# Editing a nanobody against an ArsR family transcriptional regulator

Target, an ArsR family transcriptional regulator: MIVVPDKTMKLKYSIIGAGSRILKELDTPQTVSSLWEKVRHSDEVGTFDKYVLILDFLYALGLIEFKEGLLKKVNKNDKEGQMR

Starting nanobody, numbered sequentially along the chain: QVQLQESGGGLVQPGGSLRLSCAASGSTESIKSVGWYRQVPGKERELVATIIGEDIKIFADSARGRFTISRGNAKNTVYLQMNNLKPEDTAVYYCWSRAISDTIIETWGQGTQVTVSS

The two are predicted to dock like this:
């Protein structure tokens, strides 16, 4: 899987940085709304539209999953072999 | 709420090209990710390419360098340009989208057959 930078490296790096911030908050599974409330005031996230882009990015990379109404971080190794 | 309509599949010789189209309609304002999966009978669907927002693109290794993904002028249409097609690209190609709100909803198109025959 390859992520191709296109027009603006600033936007891409901003989403990658914000993605790391969101992954740290997902040490505890939680709803889309709960996570939004924790990160919405971060300069890196800013708006709900950008929050959704970040979630889509993490989802496409296989780093998060949505199960039973909760966002969860995908654990390396011990979850990859038993997921999906 | 969201409907995806695919077109552009068909029969092509190895080395040929096809352009798949996916048109999204309905409540599309929360859709930020649109993409393509493909499925060979008896196997699981696999990601081919996705476009997130305006221009963030993710490709499977099998598609890298041969396929491109783009949005149309109306922004509710996504194209998959497939070049240098190989017999192993033969599959049903599904358009797929994700809408995120207070939950996450994935929508799939009906699928379009791509056949690369030597």
């Amino acid at each position: 899987m390859i992520v191709v930078p296109d027009k603006t490296m600033k936007l891409k790096y901003s989403i990658i940085g914000a993605g790391s911030r969101i992954l740290k908050e997902l040490d505890t599974p939680q709803t889309v709304s709960s996570l939004w409330e924790k990160v919405r005031h971060s300069d890196e996230v800013g708006t709900f539209d950008k929050y959704v882009l970040i979630l889509d990015f993490l989802y496409a990379l296989g780093l998060i999953e949505f199960k039973e109404g909760l966002l969860k971080k995908v654990n390396k190794n011990d979850k990859e072999g038993q997921m999906r | 709420q969201v409907q995806l309509q695919e077109s552009g599949g068909g029969l092509v010789q190895p080395g040929g090209s096809l352009r798949l189209s996916c048109a999204a309609s309905g409540s599309t304002e929360s859709i930020k990710s649109v993409g393509w999966y493909r499925q060979v009978p008896g196997k699981e669907r696999e990601l081919v390419a996705t476009i997130i927002g305006e221009d963030i693109k993710i490709f499977a290794d099998s598609a890298r360098g041969r396929f491109t993904i783009s949005r149309g002028n109306a922004k509710n249409t996504v194209y998959l340009q497939m070049n240098n097609l190989k017999p192993e690209d033969t599959a049903v190609y599904y358009c797929w989208s994700r809408a995120i709100s207070d939950t996450i909803i994935e929508t799939w198109g009906q699928g379009t057959q791509v056949t690369v025959s030597s």

Every structure and every effect on binding described here comes from computational prediction, not from measurement.

1. The first trial changes the binder's Asp102 to Ser in CDR3. The starting design, our initial template, cannot be placed reliably on the target, so its residues have no known partners. Predicted binding is essentially unchanged, and the template stays. Ser102 only grazes the target's Val32 and Ser33, which suggests a peripheral position.

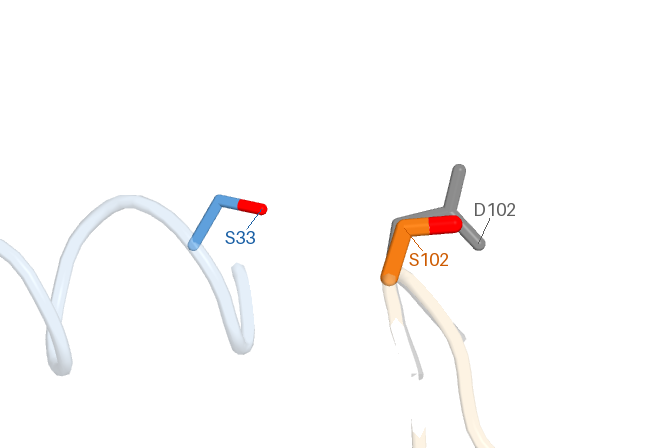
Asp102 to Ser near target Ser33, with the old side chain gray, the new one orange and target residues blue. The close-ups each come from a single predicted structure, whose polar contacts are dashed; the description keeps to bonds found in a majority of the models.

2. Ile52 to Lys alters CDR2, again with no established contacts to compare. Predicted affinity decreases, and the edit is dropped. The variant's placement is also uncertain, so contacts cannot explain the cost of swapping a hydrophobic side chain for a charged one.

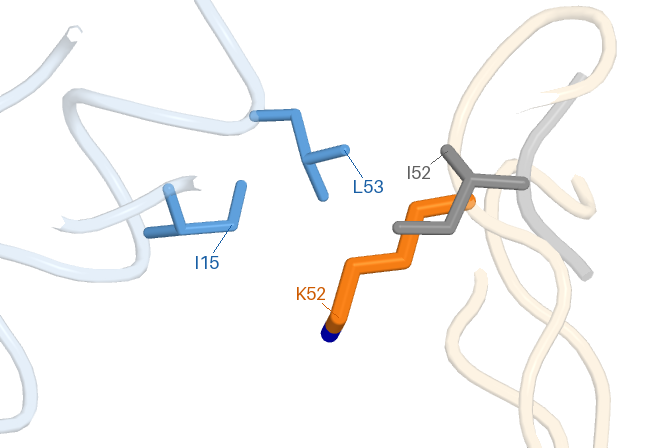
Ile52 to Lys with target Ile15 and Leu53, the old binder laid onto the new pose.

3. Two edits come together, Lys32 to Phe in CDR1 and Ile52 to Tyr in CDR2, both at positions without known partners. The pair is predicted to weaken binding and is not kept. No dependable pose emerges, and neither aromatic ring can be blamed individually.

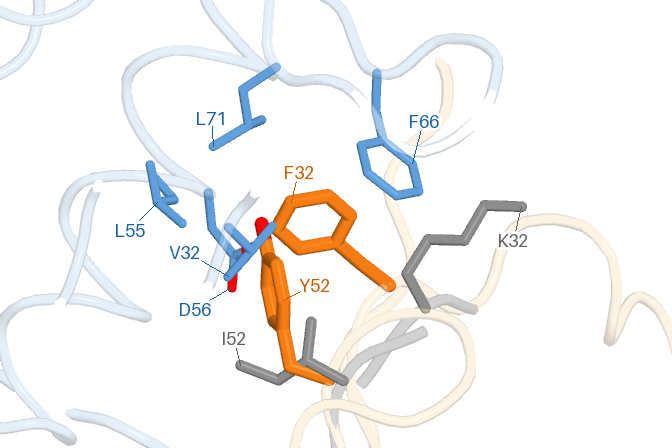
Lys32 to Phe and Ile52 to Tyr with target Val32, Leu55, Asp56, Phe66 and Leu71, the old binder laid onto the new pose.

4. Ser101 to Thr adds a methyl group to a CDR3 residue whose contacts are undefined. Predicted binding stays about the same, as does the uncertainty over where the nanobody sits. The starting design remains the template.

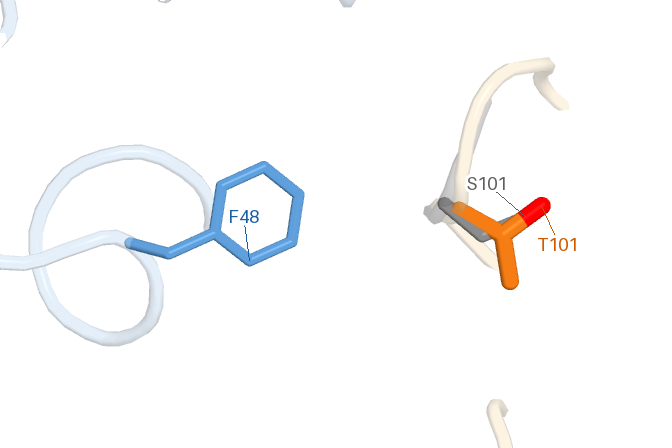
Ser101 to Thr near target Phe48.

5. Lys32 to Ser shortens a CDR1 side chain that has no assigned partner and removes its charge. Predicted affinity increases greatly, and this variant becomes the template. The nanobody now has a defined pose, with Ser32 hydrogen bonding to Asp56 on a target helix. Lysine could also pair with aspartate, so the likely advantage is fit: a short side chain may let the loop approach closely while still offering the carboxylate a donor.

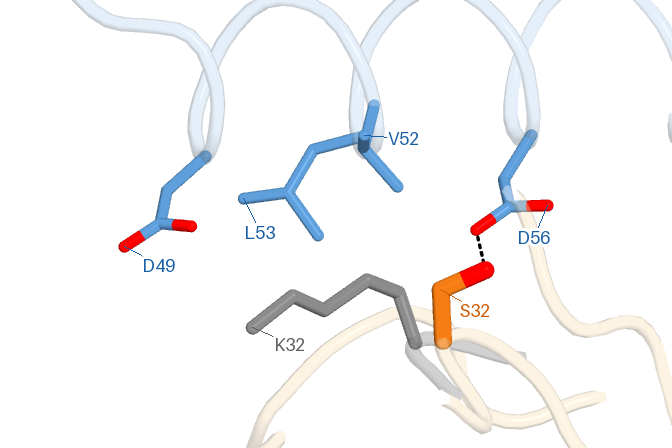
Lys32 to Ser with target Asp49, Val52, Leu53 and Asp56.

6. Arg98 to Tyr replaces a CDR3 residue that forms a salt bridge with the target's Asp56 and lies against its Tyr59. Predicted binding is sharply reduced, so Arg98 stays. The variant can no longer be placed reliably. Tyrosine lacks arginine's charge and flexibility, and probably cannot serve both an acidic and an aromatic neighbor in the same way.

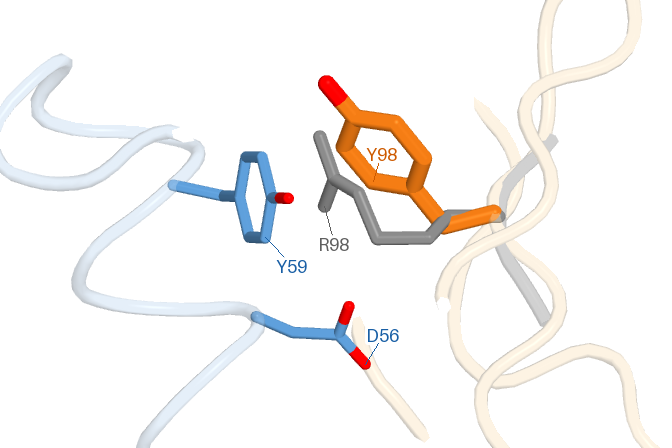
Arg98 to Tyr with target Asp56 and Tyr59, the variant laid onto the earlier pose.

7. In CDR3, Ile100 rests against the target's helical Val52 and Leu55, and this trial changes Ile100 to Leu. The edit is predicted to weaken binding and is discarded. The nanobody adopts a different pose, with Leu100 against the target's Asp56 and Phe57. The two side chains are isomers, so shape is the likely issue: isoleucine branches closer to the backbone.

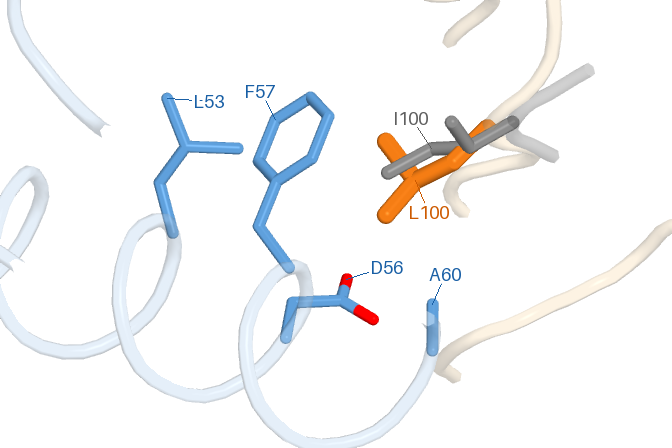
Ile100 to Leu with target Leu53, Asp56, Phe57 and Ala60, the old binder laid onto the new pose.

8. Ser101 to Thr is tried on the Ser32 template, where Ser101 brushes the target's Val32 and Phe48. Predicted binding is improved, and Thr101 joins the template. It makes the same faint contacts, while the binder's Ser33 loses a hydrogen bond to target Asp56, so contacts do not explain the gain. The branched side chain may steady the loop. This edit was neutral in trial 4, which shows that an effect can depend on the rest of the design.

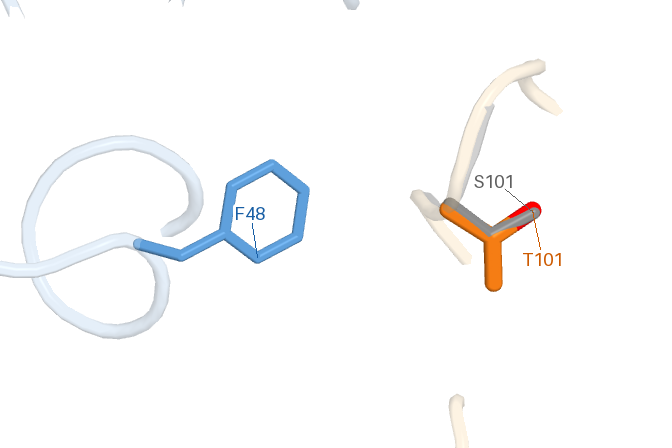
Ser101 to Thr beside target Phe48.

9. This trial combines Asp55 to Thr in CDR2 with Thr103 to Phe in CDR3. Asp55 lies against the target's Thr8 and hydrogen bonds to it, while Thr103 lightly contacts the target's Val32 and Phe66. Predicted affinity decreases steeply, and both edits are dropped. Thr55 merely skims Thr8 and Phe103 finds no lasting partner, although the binder's Asp102 gains a hydrogen bond to target Ser33. Losing the bond to Thr8 plausibly matters, but the two edits cannot be separated.

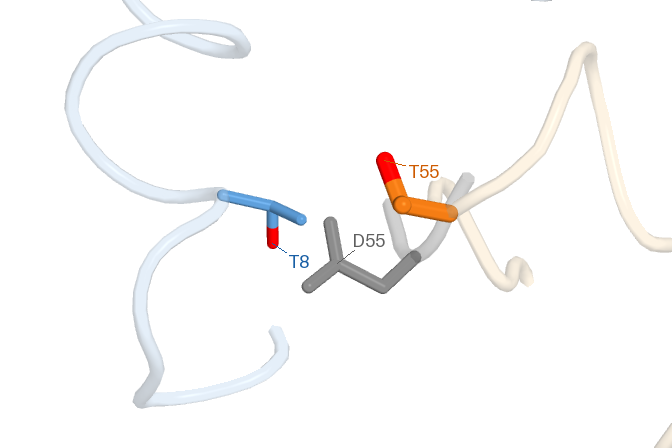
Asp55 to Thr beside target Thr8.

10. Ile100 to Met puts an unbranched side chain where isoleucine meets the target's Val52 and Leu55. Predicted binding is greatly reduced, and the template is retained. The pose becomes uncertain. Together with the leucine result, this suggests that hydrophobicity is not enough and that the site suits isoleucine's compact, beta-branched shape.

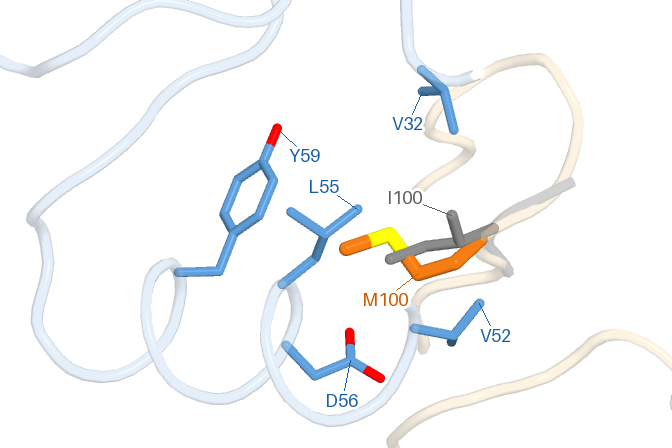
Ile100 to Met with target Val32, Val52, Leu55, Asp56 and Tyr59, the variant laid onto the earlier pose.

11. Val34 to Ile enlarges a CDR1 residue that makes no consistent contact with the target. Predicted affinity is about level, so the template keeps valine. Ile34 also stays out of the interface, and its extra carbon presumably has nothing on the target to meet.

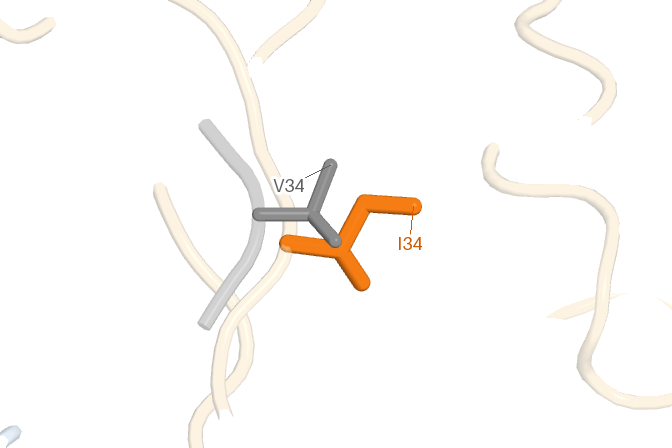
Val34 to Ile, with no target residue close enough to draw.

12. Gly53 to Ala in CDR2 is paired with Ile104 to Lys in CDR3. Gly53 just reaches the target's Leu53, while Ile104 nestles among the target's helical Val32 and Tyr59 and strand residues Phe66 and Leu71. The combination is predicted to weaken binding severely and is set aside. No reliable pose remains. Burying a charge in that hydrophobic patch is a likely cause, but alanine could also crowd or strain CDR2.

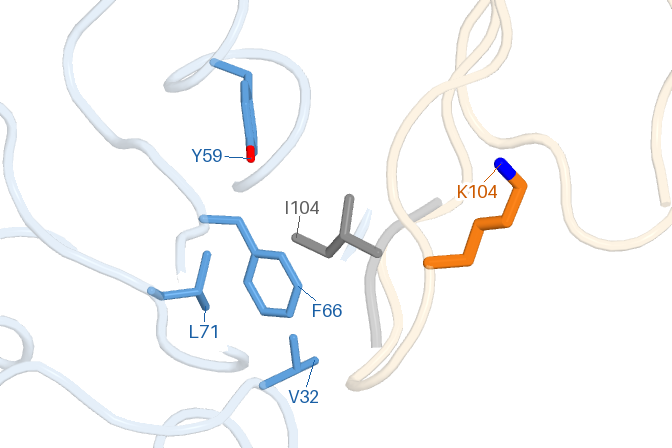
Ile104 to Lys with target Val32, Tyr59, Phe66 and Leu71, the variant laid onto the earlier pose.

13. Asp102 to Leu changes the CDR3 residue that grazes the target's Val32 and Ser33. Predicted affinity decreases, and the edit is left behind. Leu102 makes only the same slight contacts. This edge position is probably exposed to solvent, which would suit aspartate or serine better than a hydrophobic group with little to bury itself against.

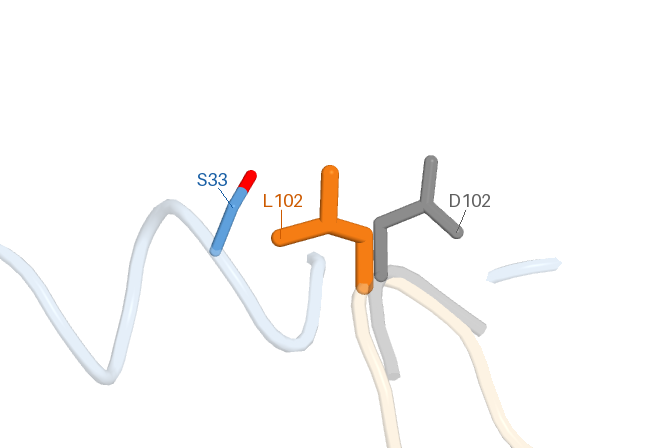
Asp102 to Leu near target Ser33.

14. Glu29 to Phe alters a CDR1 residue with no regular partner on the target. Predicted binding is much reduced, so Glu29 stays. Phe29 does not engage the target either, and the binder's Ser33 even regains its hydrogen bond to target Asp56. Contacts leave the loss unexplained, though an indirect effect on loop shape is possible.

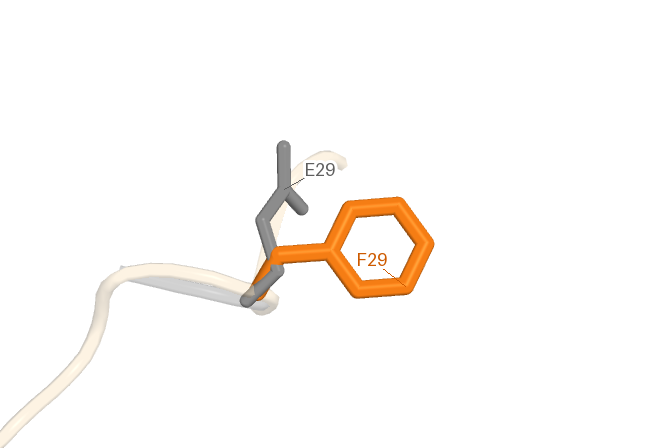
Glu29 to Phe, with no target residue close enough to draw.

15. Thr103 to Asn replaces the CDR3 residue that lightly contacts the target's Val32 and Phe66. The edit is predicted to weaken binding and is not adopted. The pose shifts, bringing Asn103 against Phe66 and the binder's Ile58 against target Met1. The binder's Ser33 trades packing against target Asp56 for hydrogen bonds to it, one involving backbone. These new contacts evidently do not compensate, perhaps because threonine holds the loop in a better register.

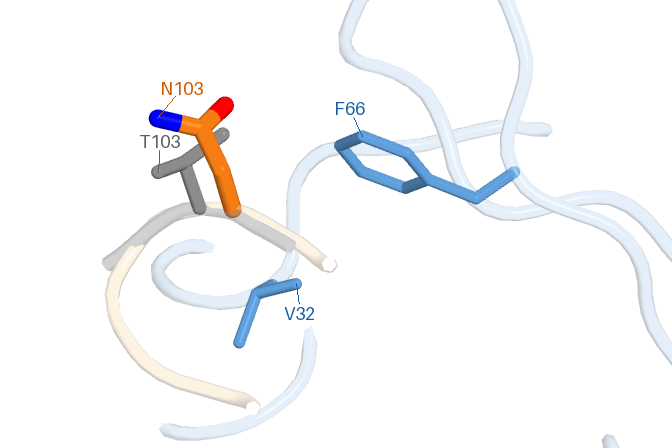
Thr103 to Asn with target Val32 and Phe66.

16. Asp102 to Ser and Glu106 to Asp are made together in CDR3. Asp102 grazes the target's Val32 and Ser33, and Glu106 brushes its Tyr59. Predicted affinity increases, and both edits enter the template. Ser102 keeps the faint contacts, while Asp106 has no persistent ones. Elsewhere, the binder's Ile58 settles against target Ala60 and its Trp96 against Tyr59, while Arg98 loses its salt bridge and Ile104 leaves Tyr59. The gain may come from this repacking. Ser102 alone was neutral in trial 1, but on a different template, so neither edit can take the credit.

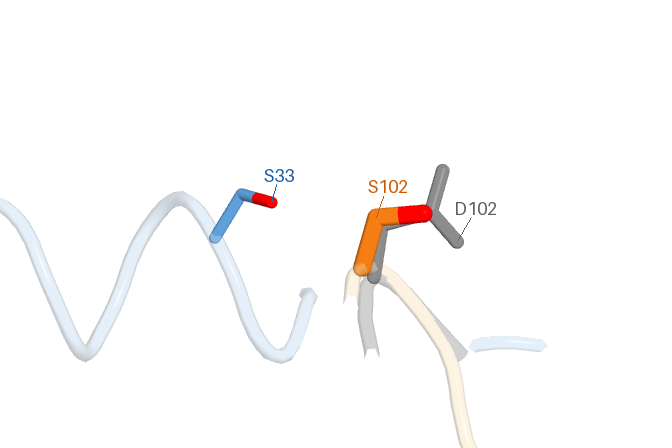
Asp102 to Ser beside target Ser33.

The best design overall carries Lys32 to Ser, Ser101 to Thr, Asp102 to Ser and Glu106 to Asp. Its predicted binding is greatly improved over the start, with moderate confidence in the modelled interface.

Final design: QVQLQESGGGLVQPGGSLRLSCAASGSTESISSVGWYRQVPGKERELVATIIGEDIKIFADSARGRFTISRGNAKNTVYLQMNNLKPEDTAVYYCWSRAITSTIIDTWGQGTQVTVSS

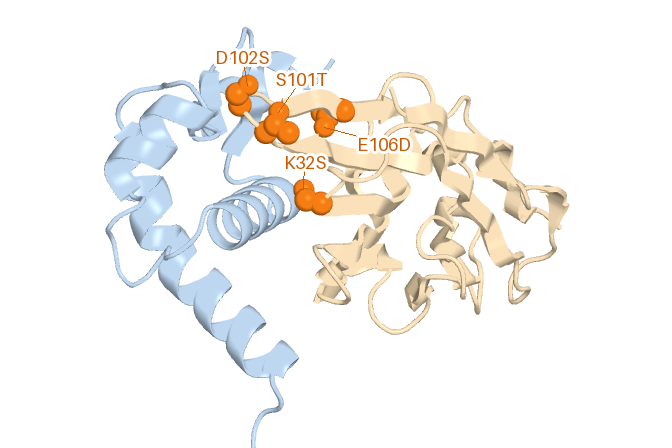
The final complex, with the target pale blue, the binder pale orange and side chains that differ from the start as orange spheres.

The predictions favor a binder that covers the target's largely hydrophobic helical surface and gives its Asp56 a small polar partner, here Ser32. In CDR3, they favor isoleucine at position 100 against target Val52 and Leu55. They also favor arginine over tyrosine at position 98, which lies against target Tyr59 even without its salt bridge. Hydrophobic side chains supply much of the rest, though their individual contributions are untested. The binder's Ile104 meets Val32 and Phe66, Trp96 meets Tyr59, and Ile52 meets Leu53, Asp56 and Phe57. Its Ile58 covers Phe57 and Ala60, framework Leu47 also reaches Ala60, and Ile56 lies against Leu11 and Lys12, with Asp55 beside Thr8.

At the binder's periphery, the predictions favor modest polar residues: threonine at 101 and 103, and serine at 102 together with aspartate at 106. They argue against reshaping Ile100, placing lysine at 52 or, less certainly, at 104, and putting large hydrophobic groups at 29 or 102, where there is little target surface to cover.